Scientist: An arginine in a phosphate-binding loop marks this site. Our target is a tyrosine-specific protein phosphatase domain-containing protein from Robinsoniella.

Target sequence: MMVNGQRIVLEGVPNARDLGGYLTEDGRVIKTHRLIRSGALWNLTKKDQEILIREYEVKTDIDFRSHMEADQKPDPKLPGVRYVQIPIIDESAAGITRENVNGLEDMILKASDYILKSSKAAGEFMKKTYRDLVTNEYSIAQYHKFFDTVSSHEEGAVLWHCSVGKDRAGVGAALVLLALGVPRDTIMEDYLRTNQFLKEETEHLIAAVAKVHNSPELLKAAAEINGVCREYLETVFQAMDENWGSADKFLEEQLGLTSEKREQWTERFTELPEIYR

Starting minibinder: KKKKKEIAIAIIIFILIMKSFFDYYTIVLPAINIFLEKLKDEEKDDDDDDDDEDFIEKLQKILKKALKNGKSNSDNKIERFLERLEKLLEKS

Predicted starting complex, target first:
Amino acid sequence: MMVNGQRIVLEGVPNARDLGGYLTEDGRVIKTHRLIRSGALWNLTKKDQEILIREYEVKTDIDFRSHMEADQKPDPKLPGVRYVQIPIIDESAAGITRENVNGLEDMILKASDYILKSSKAAGEFMKKTYRDLVTNEYSIAQYHKFFDTVSSHEEGAVLWHCSVGKDRAGVGAALVLLALGVPRDTIMEDYLRTNQFLKEETEHLIAAVAKVHNSPELLKAAAEINGVCREYLETVFQAMDENWGSADKFLEEQLGLTSEKREQWTERFTELPEIYR
Amino acid sequence: KKKKKEIAIAIIIFILIMKSFFDYYTIVLPAINIFLEKLKDEEKDDDDDDDDEDFIEKLQKILKKALKNGKSNSDNKIERFLERLEKLLEKS
């Protein structure tokens, strides 16, 4: 059994890990030090930067955050690393301009209506948000740019991140692993490891929420929302199957993953297991 | 009292969901303030709920504090907001 999704221990960044070691359906294994998912990098120490650059050979840093998020907590300048910002969520939908005042008001009212109904409705809102990542035209186009950036990457490791590294980056990781032929059960296992990496943060949050209102239902919802749930990623898989017939069709038709690009990815990012040497 | 708890719960859930996808200080907190302004306007039309209007205004003060303090690089701004919300609910 291969060790999968090895944590990269960083002082300033929780939830960083190397996707090396996952087994593909074709019997290949993902190379270590090539594909890295993470939370935001704003708080990297100098030691953390040396780990990513020198040990893990990061050469491309892909930032899934909105311009507002990146402006608030910018990535540090990493020597020899190309920075590419690919916001997954349309920040103009957040209604920051005067032209978007009516759109902002409508979005807030709809989100508030979902939240006021019950804590159960919060889980449904999360599933809807996950589904939108692969059905919304803007987000699909941005994940397409992500795939183009990975395809053009030639040397060292690609790192992608969002704020916490669980949702936008987690779906990004699922899409990359699907492209490489990793089984969905393994992809789900990687996705759910976020709960392990965020355990201490989640426990602190739950304790603070409990002081406001100590309800088992609220505390369970808070833990599920602050971490990740199987149902969130399952909704993404279902959306691809329902709308395109399969994940492979989604990757090809919507993310531009041609057979030629997929062969290049396989050669660049996977290898035969050690037992074939 | 029950209504105040429901508002608090809604705000907690909104923060948890929205902070995953949007910037906490420039989008999430201002959106909550817009929501509270609409609730305050609704309470003005109900003569029996002056106490609820006071609660909403105090909650908006807590949000202003969180926005002001959020420009620092402190990591636990949400816990500070929750602590202030707890104290507000105790006094209500």

How do they meet?

Colleague: Every structure and binding outcome here is computed, not measured. That arginine is the target's R168. The binder's first helix runs along a largely hydrophobic surface toward it, ending with F21 against target M126, T129, Y130 and D167. The second and fourth helices add flanking contacts.

Scientist: The first round edits the binder with K2L+M18F. What happens?

Colleague: Predicted affinity rises, and this becomes the incumbent. Position 2, in the terminal loop, makes no lasting contact either way. In the first helix, M18 only grazes target F125, whereas F18 packs against both F125 and M107. The ring plausibly fills that greasy patch better, though the edits aren't separated.

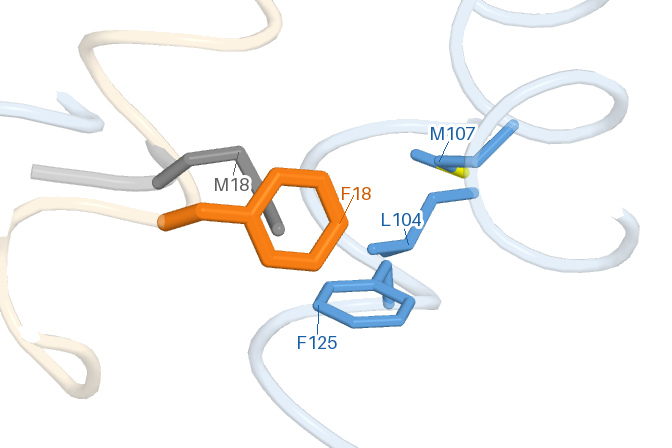
M18F near target L104, M107 and F125, with the old side chain gray, the new one orange and target residues blue. These views use one predicted model apiece and draw its polar contacts as dashes; the text follows the consensus of the predictions, so the two can differ.

Scientist: And F21M+D23K, where the first helix runs into a loop?

Colleague: It ranks worse. M21 keeps target T129 and D167 but loses the ring's contacts with I89 and M126. D23 lies against target M68, E69 and Q72, while K23 finds no regular partner, despite the nearby acid. Either loss could matter.

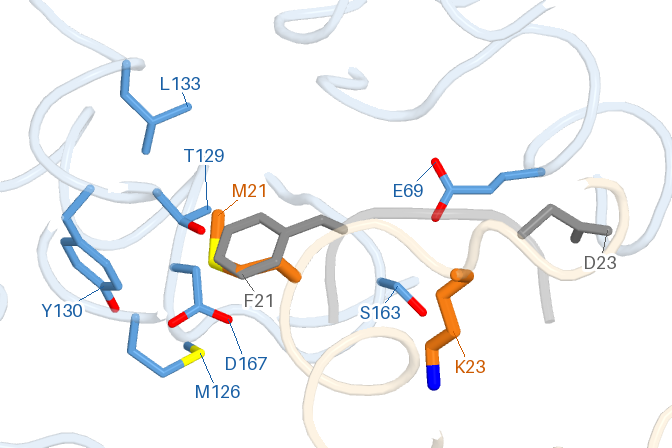
F21M+D23K with target E69, M126, T129, Y130, S163 and D167.

Scientist: What about K19P+E79S?

Colleague: That's a far poorer predicted binder, with no reliable placement on the target. In the incumbent, K19 hydrogen-bonds to target N226, and E79 on the fourth helix just brushes H204, L205 and A208. Proline lacks a backbone NH and may disrupt the first helix, but there are no new contacts to check that against.

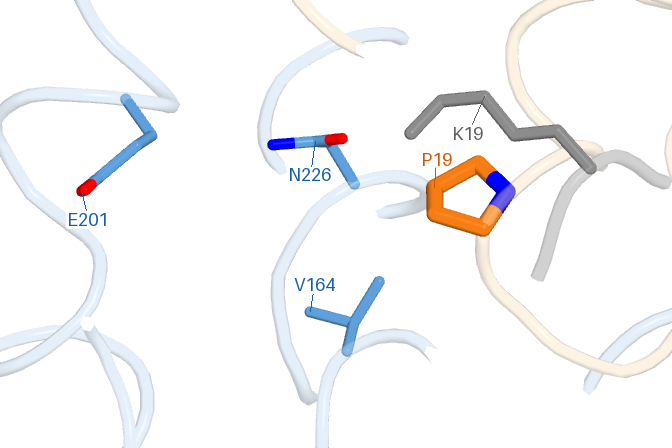
K19P with target V164, E201 and N226.

Scientist: How does K19M+A31T fare?

Colleague: It ranks about level, so the incumbent stays. Methionine gives up the bond to target N226. On the second helix, A31 touches target L104, while the more polar T31 meets N100 and V101. The N226 bond seems dispensable, unless other shifts compensate.

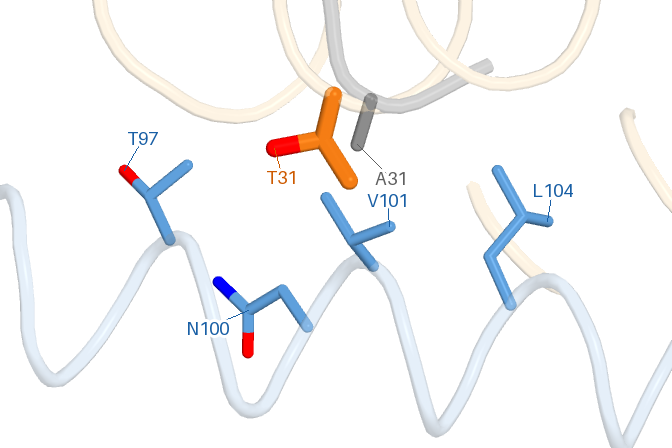
A31T with target T97, N100, V101 and L104.

Scientist: E6A+K38Q?

Colleague: Predicted affinity falls. E6, early in the first helix, loses only a faint contact with target L116. On the second helix, K38 forms a salt bridge with target E105, whereas neutral Q38 merely skims V101 and E105. The missing charge pair is the likelier cause.

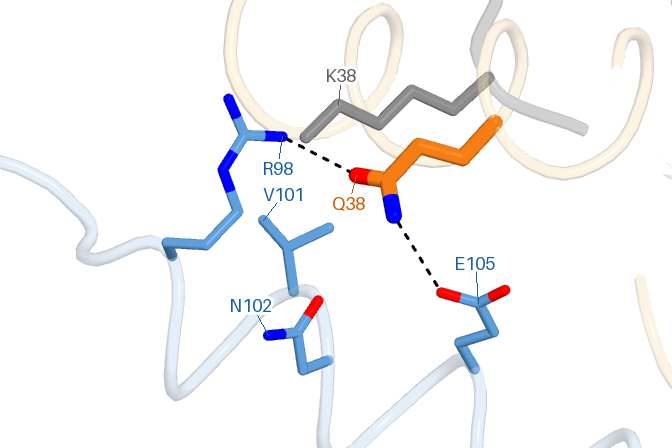
K38Q with target R98, V101, N102 and E105.

Scientist: What does I9Y+F35R+E86I do?

Colleague: It ranks far lower. Y9 in the first helix keeps target H213 and L218, and I86 in the fourth keeps K211 and V212. On the second helix, F35 covers target I108 and L109; R35 drops I108 and gains a salt bridge to D113. Charge may be a poor substitute for hydrophobic packing there, but the contacts don't readily explain so large a fall.

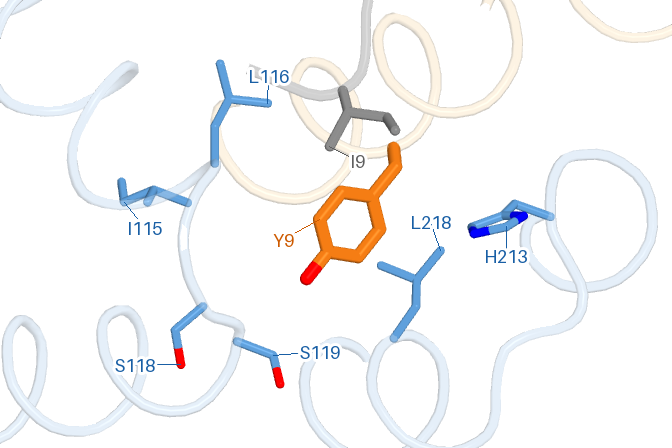
I9Y with target I115, L116, S119, H213 and L218.

Scientist: And E79K+L89M, both on the fourth helix?

Colleague: The ranking is essentially unchanged, and neither is kept. K79 loses the glutamate's light touch on target H204, L205 and A208, while M89 grazes V212 as leucine does. Both positions look peripheral, which would explain the tolerance.

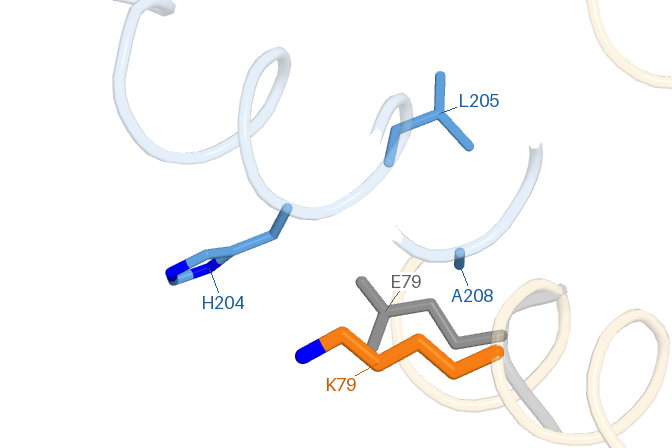
E79K with target H204, L205 and A208.

Scientist: How about K5L+L85F?

Colleague: A poorer predicted binder. L5 in the first helix rests on target H213, as lysine does, and F85 in the fourth rests on V212, as leucine does. The added hydrophobicity finds no new partners, and the contacts leave the decline unexplained.

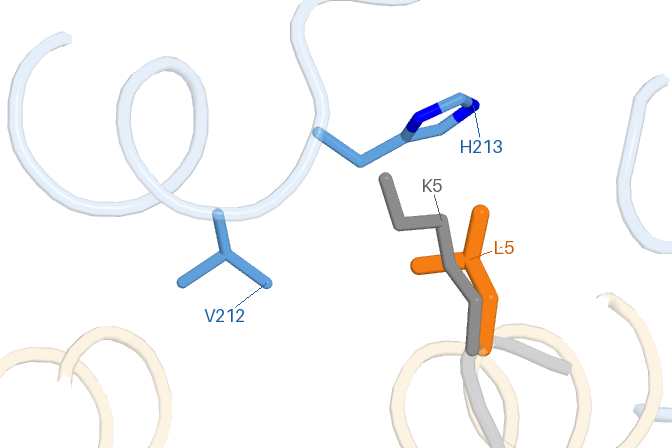
K5L with target V212 and H213.

Scientist: L2M+K19E+L85H?

Colleague: Predicted affinity falls sharply, and the binder has no trustworthy position. In the incumbent, L2 is free, K19 bonds to target N226 and L85 packs against V212. Since methionine is tolerated at 19, losing that bond is unlikely to be enough. Glutamate might be repelled by target E201, or histidine might suit V212 poorly.

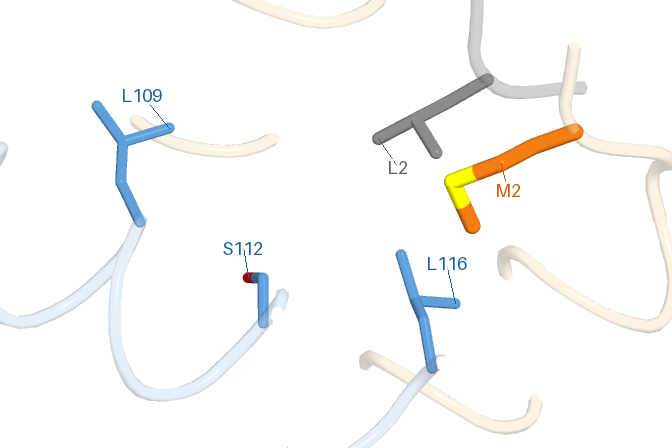
L2M with target L109, S112 and L116.

Scientist: What comes of I17R+F22M?

Colleague: It ranks lower. I17, in the first helix, nestles among target A122, F125, M126 and I225. Arginine keeps only F125 of those, reaching M107 and hydrogen-bonding to T129 instead. In the loop, M22 loses the ring's contact with target I89 and brushes E69 and A94. A charge in that hydrophobic pocket probably costs more than the bond repays, though either edit may contribute.

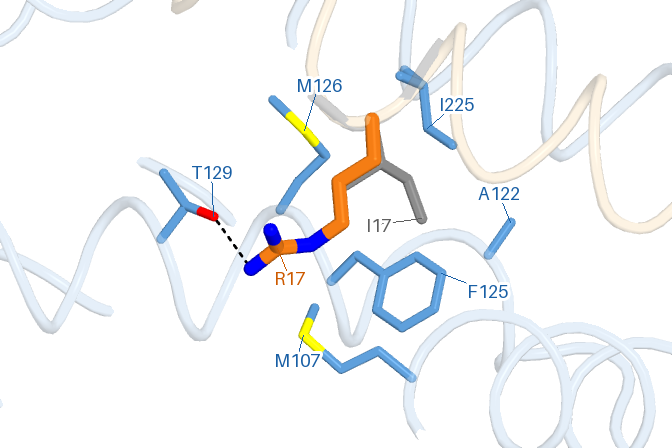
I17R with target M107, A122, F125, M126, T129 and I225.

Scientist: And I13L+Y24S+E42Y?

Colleague: This is a better predicted binder and takes over as incumbent. L13 in the first helix keeps target I115 and L218, exchanging I225 for S119 and A122. In the loop, Y24 has no stable partner, but the smaller S24 touches target E69 and hydrogen-bonds to Q72. Neighbouring D23 also gains bonds to target E69 and S163. Position 42, on the second helix, stays unengaged. The loop may be seating better, but the credit belongs to the set.

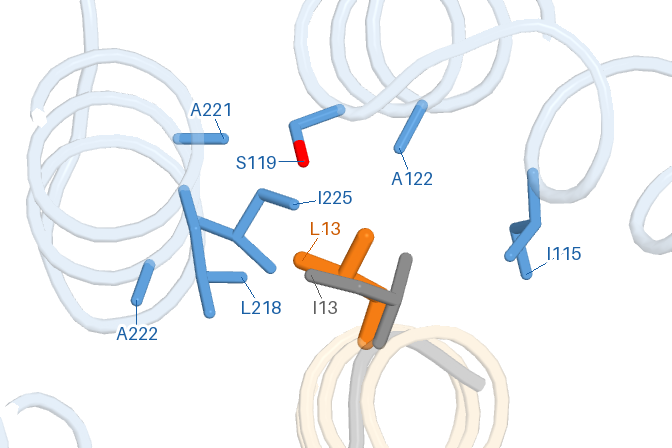
I13L with target I115, S119, A122, L218 and I225.

Scientist: What about I9E+S72E?

Colleague: Predicted affinity rises, so both carry forward. E9 preserves isoleucine's packing on target H213 and L218 and adds a hydrogen bond to H213, a sensible partner for a carboxylate. Binder loop position 72, previously unattached, makes a backbone hydrogen bond with target K73. Binder Y42 now reaches target L116 too. Either edit could be responsible.

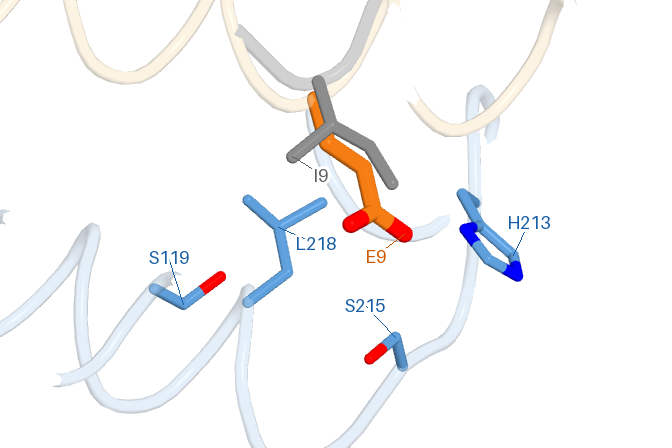
I9E with target S119, H213, S215 and L218.

Scientist: Suppose two charges are reversed, K38E+E86K?

Colleague: That ranks worse. In this incumbent, K38 touches target S112 and forms its salt bridge with D113; E38 only skims L109 and S112. K86 still lies against target K211 and adds V212. The broken salt bridge is a reasonable suspect, although lysine beside lysine may not help.

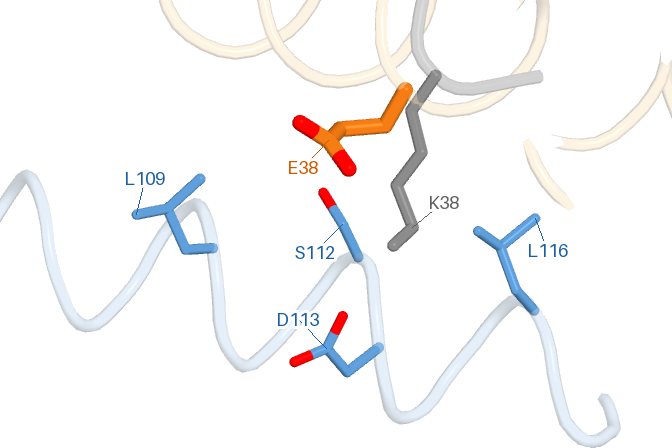
K38E with target L109, S112, D113 and L116.

Scientist: And F14V+K38E+E86K?

Colleague: It also ranks below the incumbent. F14 in the first helix spans target I108 and I115, while the shorter valine hardly reaches I115. E38 sits close to the like-charged D113, and K86 again meets K211 and V212. The two reversals lose without F14V, so its own cost is unclear.

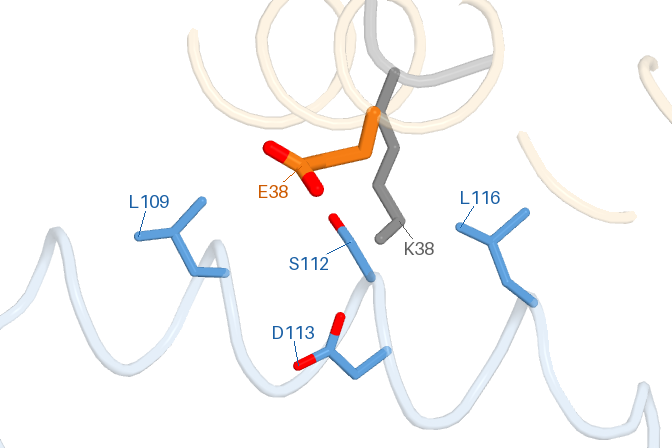
K38E with target L109, S112, D113 and L116.

Scientist: Which design comes out best?

Colleague: The one carrying K2L+I9E+I13L+M18F+Y24S+E42Y+S72E. It ranks far better than the start, with a confidently predicted interface.

Final sequence: KLKKKEIAEAIILFILIFKSFFDSYTIVLPAINIFLEKLKDYEKDDDDDDDDEDFIEKLQKILKKALKNGKENSDNKIERFLERLEKLLEKS

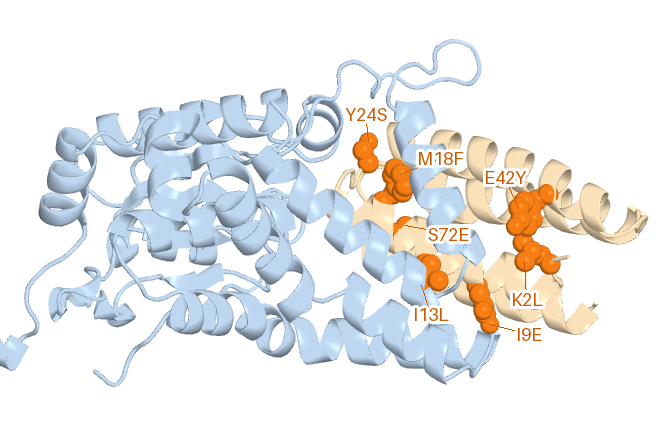
The final complex, with the target pale blue, the binder pale orange and side chains that differ from the start as orange spheres.

Scientist: So what does this target want?

Colleague: The predictions favor a hydrophobic face on the binder's first helix, with aliphatic side chains at 12, 13, 16 and 17, and phenylalanines at 14 and 18 against target I108. Rings at 21 and 22 pack against target I89, with F21 reaching M126 and Y130. Hydrophobic F35 covers target L116, and L82 and L85 cover V212.

Around that core, they favor matched polar groups: binder E9 for target H213, S20 for K166, D23 for S163, S24 for Q72, and a positive charge at 38 near E105 or D113. Binder positions 79 and 89 appear tolerant.

They argue against arginine at 17 or 35, proline or glutamate at 19, removing the rings at 21 and 22, neutralizing or reversing K38, and replacing L85 with phenylalanine or histidine. Each of those comes bundled with other edits, so the individual warnings are inferences.